# Recognition of 2,3-dihydroxybenzoate-2,3-dehydrogenase by a minibinder

A methionine on a strand of 2,3-dihydroxybenzoate-2,3-dehydrogenase, an enzyme from Gammaproteobacteria, offered a 66-residue minibinder both a backbone to pair with and a nonpolar side chain to cover. All structures and binding outcomes here were computed, and none was measured experimentally.

Target sequence: MDVADAAQVAQVCQRLLAETERLDVLVNAAGILRMGATDQLSKEDWQQTFAVNVGGAFNLFQQTMNQFRRQRGGAIVTVASDAAHTPRIGMSAYGASKAALKSLALSVGLELAGSGVRCNVVSPGSTDTDMQRTLWVSDDAEEQRIRGFWRAV

Starting binder: SSIPELLPNLKDQLQSEVPPSYRVEIDQLKDPNLYEARVIMPSGGVIRFRITANKKRRTMEVERIN

A model of the two together, with the target as the first chain:
Amino acid sequence: MDVADAAQVAQVCQRLLAETERLDVLVNAAGILRMGATDQLSKEDWQQTFAVNVGGAFNLFQQTMNQFRRQRGGAIVTVASDAAHTPRIGMSAYGASKAALKSLALSVGLELAGSGVRCNVVSPGSTDTDMQRTLWVSDDAEEQRIRGFWRAV
Amino acid sequence: SSIPELLPNLKDQLQSEVPPSYRVEIDQLKDPNLYEARVIMPSGGVIRFRITANKKRRTMEVERIN
């Protein structure tokens, strides 16, 4: 599924929701990386990075938030990155997109507050947070998150 | 930055996205503009990435291939 394609996300989500009475977990882990100095990245590199890493999550939230509210439960895990706040040369588009993704996911979490839905943002391999401990207690859960890492279209 | 300067930064970024026990390897392919990155899990699982370099622009595109 190309998460940047809003129509394709809608089709896949509508089919899934027609066949399933409950969403237990949504994992927003799709992402792409285009590296280069900021003045060398193309406009397309920038636009595609945001379309996938931010727009993709937005498309998934749009198609699933009402279901999470109706069922009054479930979990949303959004995979951010250390790059959102720790710069590396060549990472400006990626880092900016992951910062935007974190902000978007936190807003969605606030909007779902009181619905019984757990909404967590995780930054892999970084700080020891209560959210990361809750989601990645076992090797199986951490491996499943990593196997979903950067699954793109 | 040049392509050789970006590759260590890519390796570091990939390593930061996984536990320290996971191994990250990057190898140049026969095509001088192509590389493969691998994230190797203790379980034996491997996540593979194709890296396409644009040497004129000094940029890289990283794409997961499995």

That methionine, M35, lay against binder L6 and L10 from helix 1 and M60 from strand 4. Further along the helix, binder Q13 and E17 hydrogen-bonded to target S81, while other side chains gathered around target I146 and W150. Each trial applied swaps to the baseline, the best design so far.

## 1. L10P, P19N, F49Q and M60I

With L10P, P19N, F49Q and M60I, the predicted interaction was greatly weakened. Binder L10 and M60 had covered target M35, while P19 had met target I146 and F49 target W150. The variant could not be placed reliably. Proline may have disrupted helix 1, but no swap was tested alone.

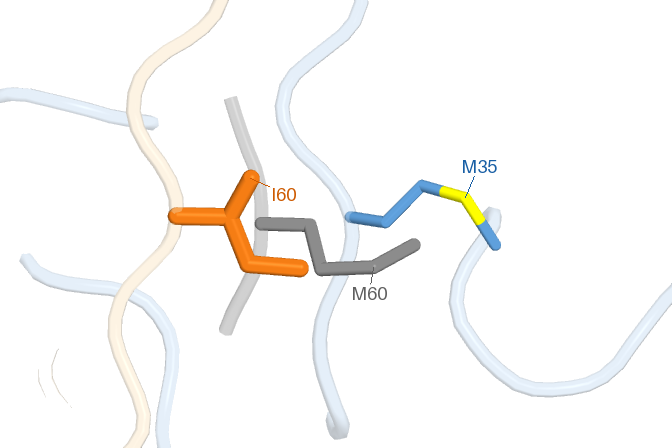
M60I overlaid on the earlier pose, with the old side chain gray, the new one orange and target M35 blue. Dashes in these pictures mark polar contacts in a single prediction; the text goes by what most predictions agree on, which may be fewer bonds.

## 2. D12I and S43E

D12I with S43E gave approximate parity in predicted affinity, and the baseline stayed. Isoleucine leaned on target R88 as aspartate had. Binder E43 lost serine's hydrogen bond to target E143, plausibly through charge repulsion. The pose shifted, releasing some packing on target I146 and W150 at no evident net cost.

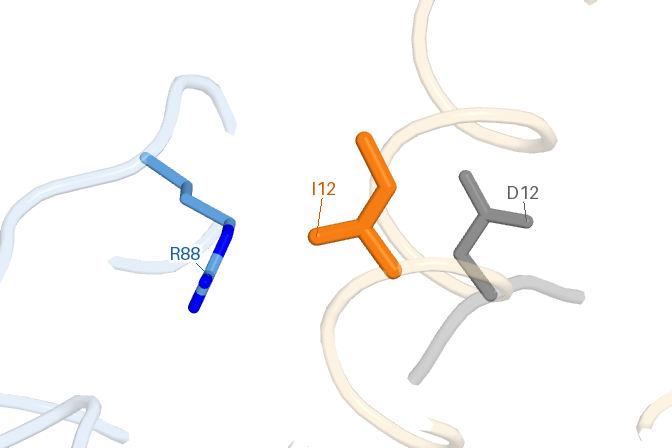
D12I beside target R88.

## 3. T59I

The T59I variant looked like a far worse binder than the baseline in the prediction. On strand 4, threonine had fitted against target G36, Q40 and L41; with isoleucine, no dependable pose emerged. Both are beta-branched, so the added bulk or the missing hydroxyl probably mattered.

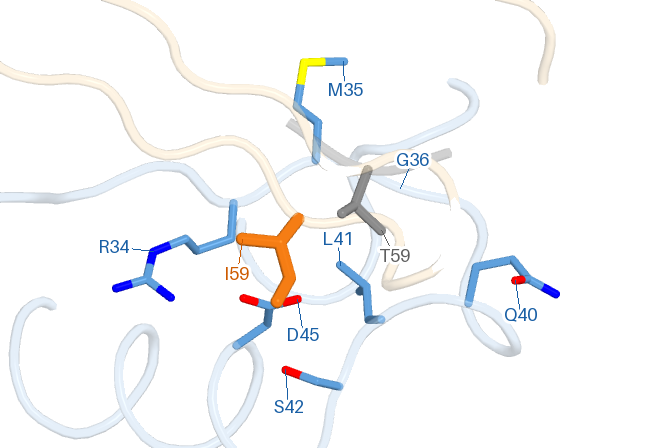
T59I overlaid on the earlier pose, near target G36, Q40 and L41.

## 4. D12Q and R64W

The form carrying D12Q and R64W was predicted to perform far worse than the baseline. Binder D12 had touched target R88, and R64 had hydrogen-bonded to the backbone of target R147 and F149 while resting on W150. The new pose was uncertain. Since position 12 had accepted isoleucine, suspicion fell on tryptophan, which cannot reproduce arginine's array of hydrogen-bond donors.

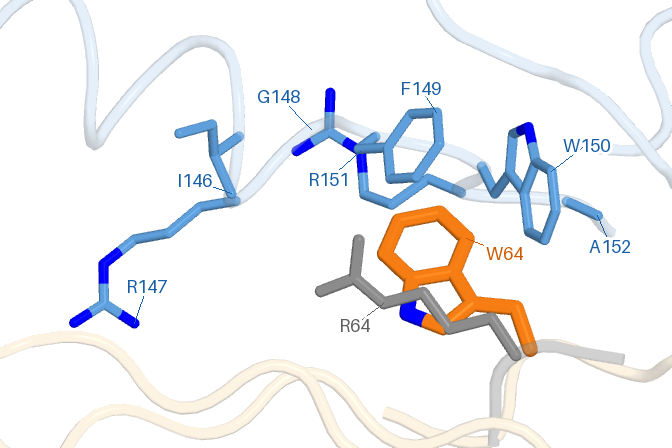
R64W overlaid on the earlier pose, near target R147, F149 and W150.

## 5. S1V, E17F, I47Q and R64W

In silico, S1V, E17F, I47Q and R64W sharply lowered the expected affinity. Binder S1 had only grazed the target, but E17 had bonded to target S81 and I47 had met target I146. No reliable complex resulted. Phenylalanine could not keep the S81 bond, and R64W again removed a backbone-binding arginine; either might have contributed.

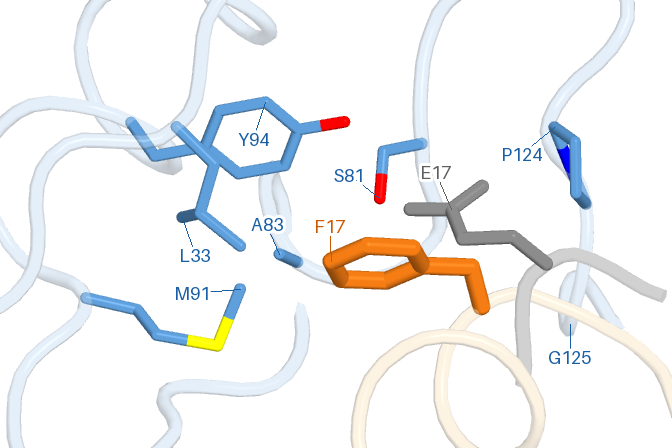
E17F among target S81, M91, Y94 and P124.

## 6. L14W and F49L

Predicted binding after L14W and F49L was much weaker. Binder L14 on helix 1 and F49 on strand 3 had both pressed on target W150. Enlarging one and shrinking the other may have spoiled their fit, although no trustworthy pose was available to show it.

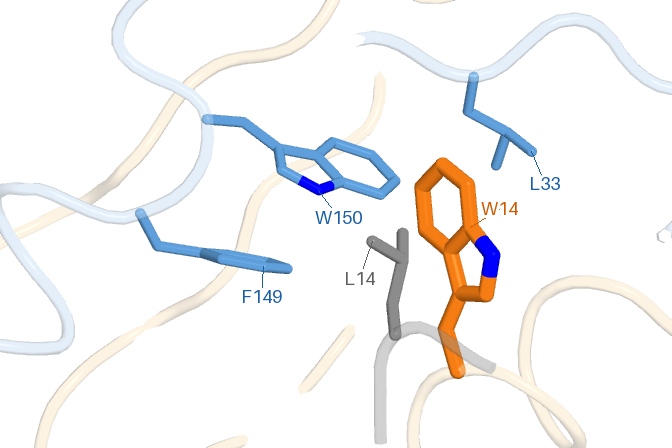
L14W overlaid on the earlier pose, near target L33, F149 and W150.

## 7. D12E, L14R, I47S and M60Q

In the variant with D12E, L14R, I47S and M60Q, the modelled interaction was severely weakened. D12E kept the charge beside target R88, but the others put charged or polar groups where nonpolar ones had met target W150, I146 and M35. The binder found no clear placement, perhaps for want of that hydrophobic packing.

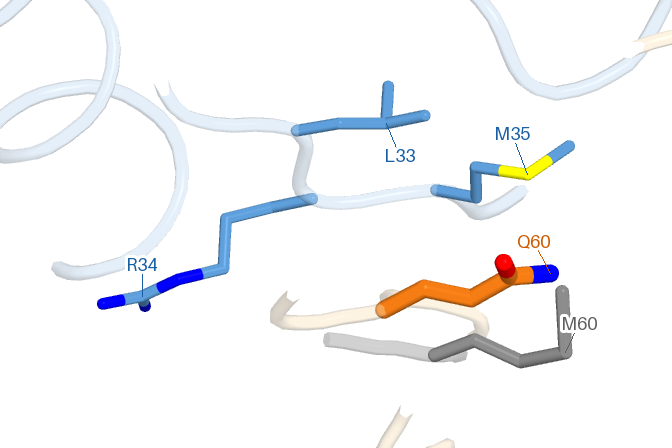
M60Q overlaid on the earlier pose, along target L33, R34 and M35.

## 8. N9S

N9S brought a gain in predicted affinity and entered the baseline. Serine kept asparagine's hydrogen bond to the backbone of target I89 and also packed against that residue, suggesting that a shorter side chain let helix 1 settle closer.

The pose shifted: binder L6 reached target G36, E17 reached P124 and I47 reached W136. Binder L14 and V18 left target W150 and I146, and E17 lost its bond to S81, so the benefit may have reflected the whole rearrangement.

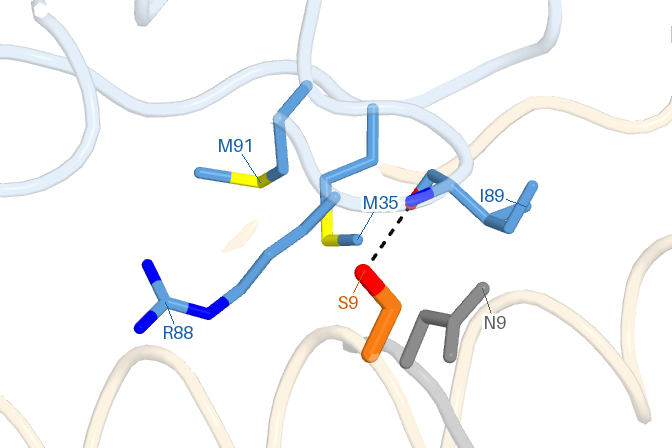
N9S with target M35, R88, I89 and M91.

## 9. Q13H and I65V

The variant with Q13H and I65V looked like a better binder in the prediction, and both swaps were kept. Histidine gave up glutamine's hydrogen bonds to target S81 and R88, but lay against Y94 as well as M91. Binder E17 regained its bond to target S81, and S16 met target D82. Position 65 made no lasting contact in either form, so the histidine ring was the likelier contributor.

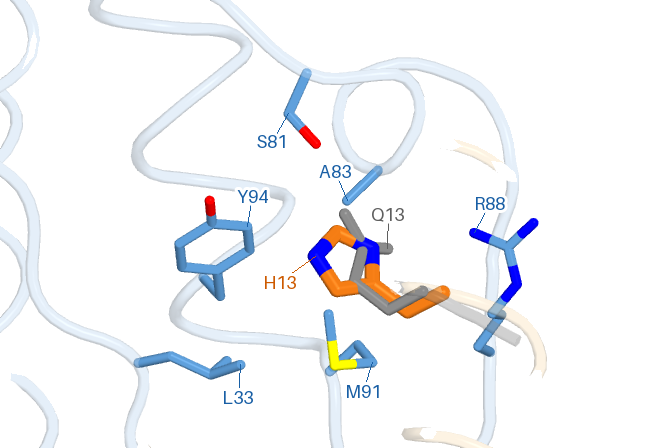
Q13H among target S81, R88, M91 and Y94.

## 10. I47L and E61M

The form with I47L and E61M was predicted to perform on a par with the baseline and was not retained. Binder residue 47 moved from target W136 to R147. M61 lost glutamate's salt bridge to target R34 and merely brushed that strand. A new bridge between binder D12 and target R88 may have compensated.

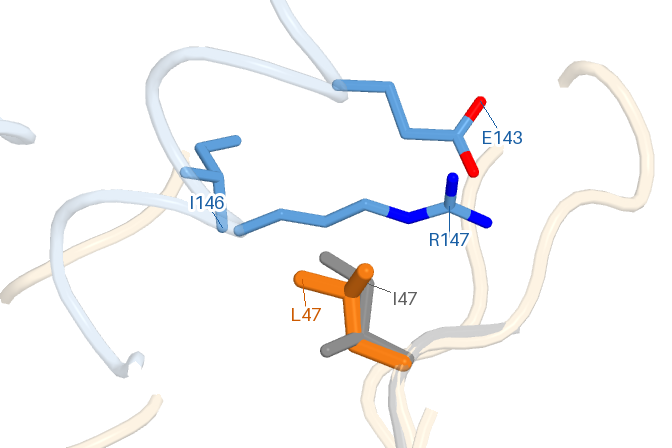
I47L near target E143, I146 and R147, with the old binder overlaid on the new pose.

## 11. E17I and F49L

In silico, E17I and F49L greatly lowered the expected affinity. Binder E17 had hydrogen-bonded to target S81 and the backbone of D82, and F49 had rested on target W136. The variant had no convincing pose. Isoleucine's side chain cannot make those bonds, but F49L had also featured in a large loss in trial 6, leaving the cause unresolved.

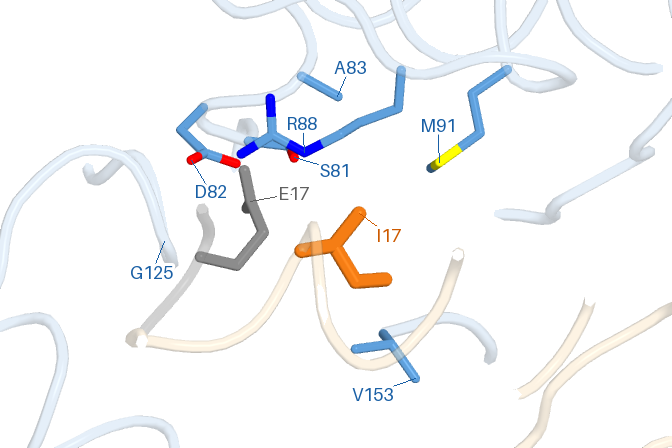
E17I near target S81, D82 and G125.

## 12. P8A, L10F, V18T and K55Y

Predicted binding after P8A, L10F, V18T and K55Y was stronger, and all four were carried forward. Binder F10 spanned target L33 and M35, where leucine had covered only M35. T18 lost valine's contact with target W136, and positions 8 and 55 remained off the interface.

Target R88 gained a salt bridge from binder D12 and a hydrogen bond from S16, while binder H13 left target Y94. Broader packing by phenylalanine and a more regular helix without proline were both plausible explanations.

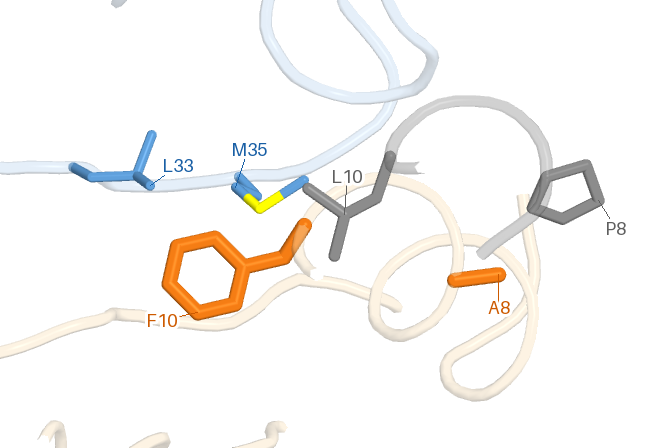
L10F and P8A, with target L33 and M35.

## 13. S9Q, H13F, M41F and E63R

With S9Q, H13F, M41F and E63R, the computed interaction was weakened. Binder F13 met target R88, M91, Y94 and W150, F41 newly reached target E143, I146 and R147, and R63 skimmed target V153. However, binder Q9 lost serine's hydrogen bond to target I89, and L6 also lost hold of I89. That anchorage may have been worth more than the added aromatic packing.

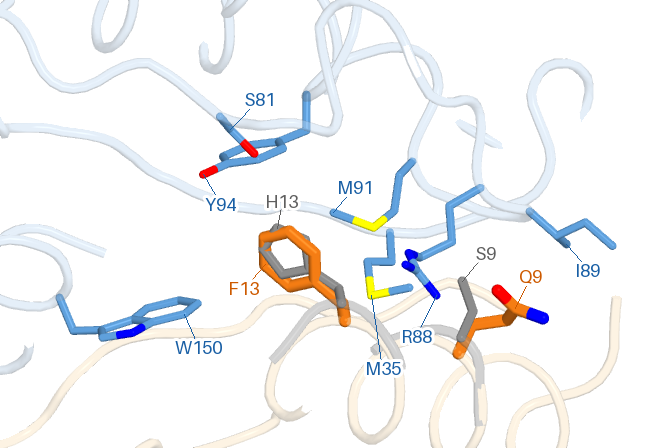
H13F and S9Q among target R88, I89, M91 and Y94.

## 14. E61D and E63R

E61D with E63R left predicted affinity near parity, and neither was kept. Binder D61 still touched target R34, but lost the salt bridge and sat near the like-charged target D45. Position 63 had no stable contact before or after. The contacts did not explain why the poorer charge pairing cost so little.

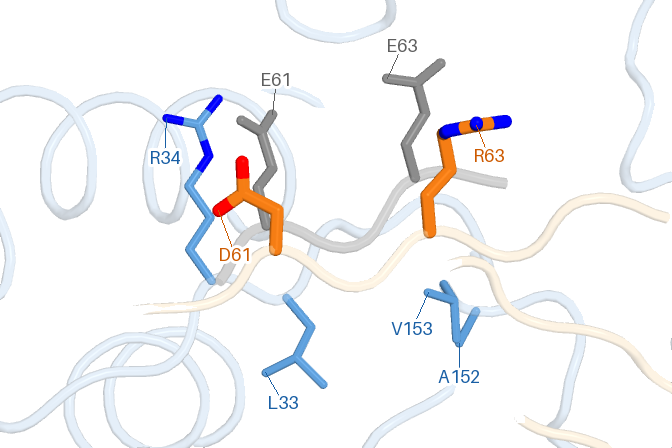
E61D and E63R near target L33, R34, A152 and V153.

## 15. E61D

The E61D variant looked like neither a better nor a worse binder in the prediction, and the baseline stood. Aspartate again lay against target R34, near D45, without a salt bridge. E63R had therefore probably masked no penalty, and, as with E61M, the bridge appeared dispensable.

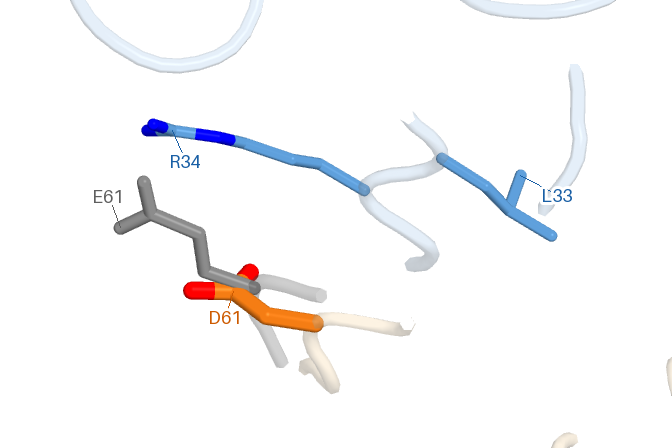
E61D beside target L33 and R34.

## 16. S9M, F10I, D12R and F49R

The form with S9M, F10I, D12R and F49R was predicted to perform far worse than the baseline. In a shifted pose, binder M9 touched target M35 and I89 but lacked the backbone hydrogen bond, and I10 no longer reached target L33. Binder R12 lost the bridge to target R88, which it might have repelled, while R49 only grazed target W136. The losses along helix 1 may have compounded one another.

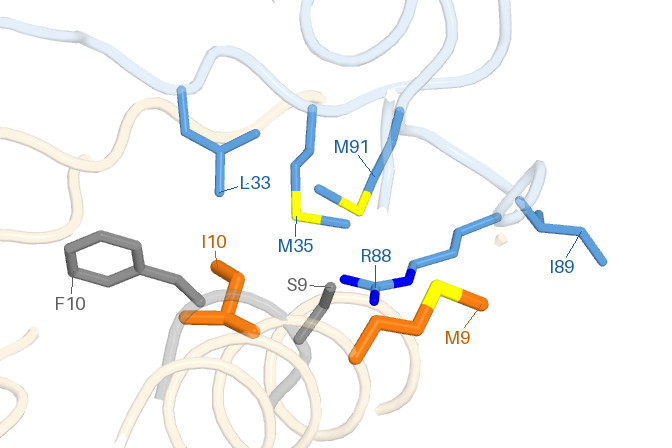
S9M and F10I with target L33, M35 and I89.

## 17. S1I, D12F, M60Q and E61A

In silico, S1I, D12F, M60Q and E61A steeply reduced the expected affinity. Binder S1 had been peripheral, but D12 and E61 had bridged to target R88 and R34, and M60 had covered target M35. No reliable pose remained. Positions 12 and 61 had tolerated other swaps, which tentatively implicated the polar glutamine at 60.

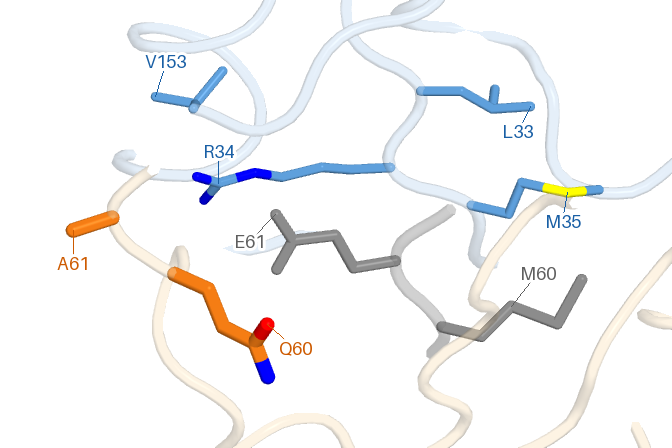
M60Q and E61A overlaid on the earlier pose, along target L33, R34 and M35.

## 18. L6S

Predicted binding after L6S was weaker. Leucine had lain against target G36 and I89, whereas serine made only glancing contact with M35 and G90. Binder S9 also lost its packing on target I89. New contacts elsewhere, including a bond from binder S1 to the backbone of target A37, apparently could not replace leucine's nonpolar bulk.

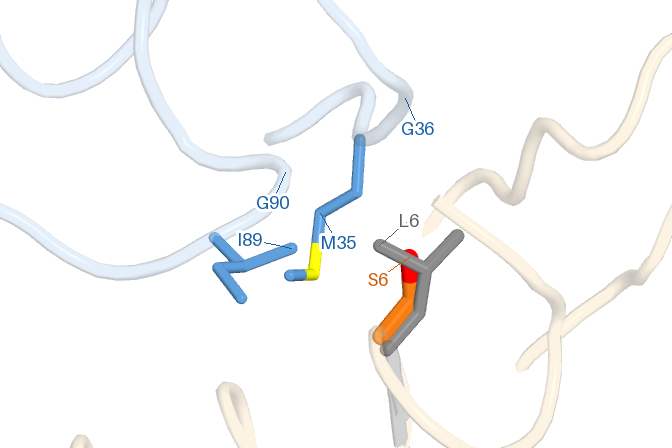
L6S near target M35, G36, I89 and G90.

## 19. H13E and L14E

In the variant with H13E and L14E, the modelled interaction was greatly weakened. Binder H13 had rested on target M91, while L14 no longer had a lasting target contact. The variant's placement was uncertain. A carboxylate may have suited the methionine poorly, or two more acids near binder D12 and E17 may have destabilized helix 1.

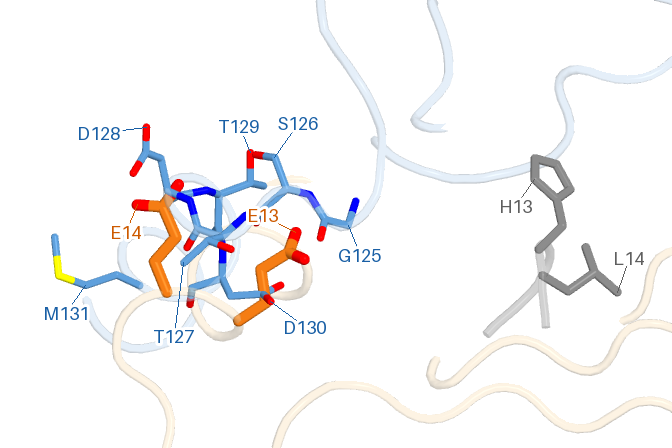
H13E and L14E overlaid on the earlier pose, with target G125 through M131.

## The resulting design

The best design came from trial 12 and carried P8A, N9S, L10F, Q13H, V18T, K55Y and I65V. It was predicted to bind far better than the start, with a confidently modelled interface.

Final binder: SSIPELLASFKDHLQSETPPSYRVEIDQLKDPNLYEARVIMPSGGVIRFRITANYKRRTMEVERVN

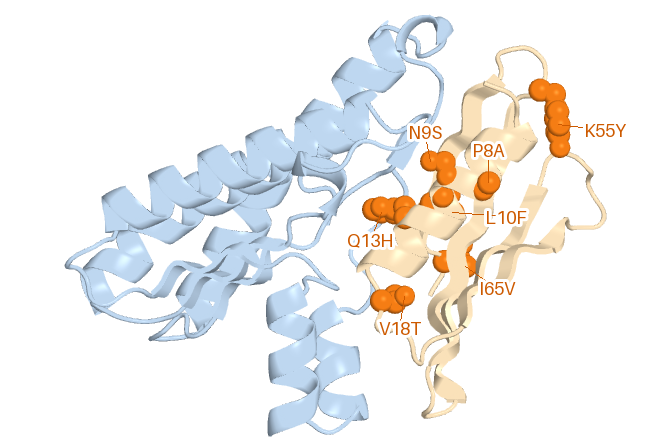
The final complex, with the target pale blue, the binder pale orange and side chains that differ from the start as orange spheres.

## What the target wanted

The predictions favored a strand and a helix meeting around target M35. On the strand, binder M60 and V62 paired with the backbone of target M35 and L33 and added nonpolar packing. Nearby, binder T59 fitted against target Q40, and R57 bridged to target D45.

On the helix, they favored leucine over serine at 6 and a small hydrogen-bonding serine at 9, both facing target I89. Grouped swaps supported, less directly, phenylalanine at 10 over target L33 and M35, histidine at 13 against target M91, and glutamate at 17 bonded to target S81. Binder D12 and S16 supplied polar partners for target R88.

Position 61 was permissive, and extra contacts alone did not ensure a predicted gain. The clearest swaps to avoid were T59I and L6S. With less certainty, the predictions also disfavored glutamine at 60, tryptophan at 64, nonpolar residues at 17, longer side chains at 9, and replacement of L14 or F49.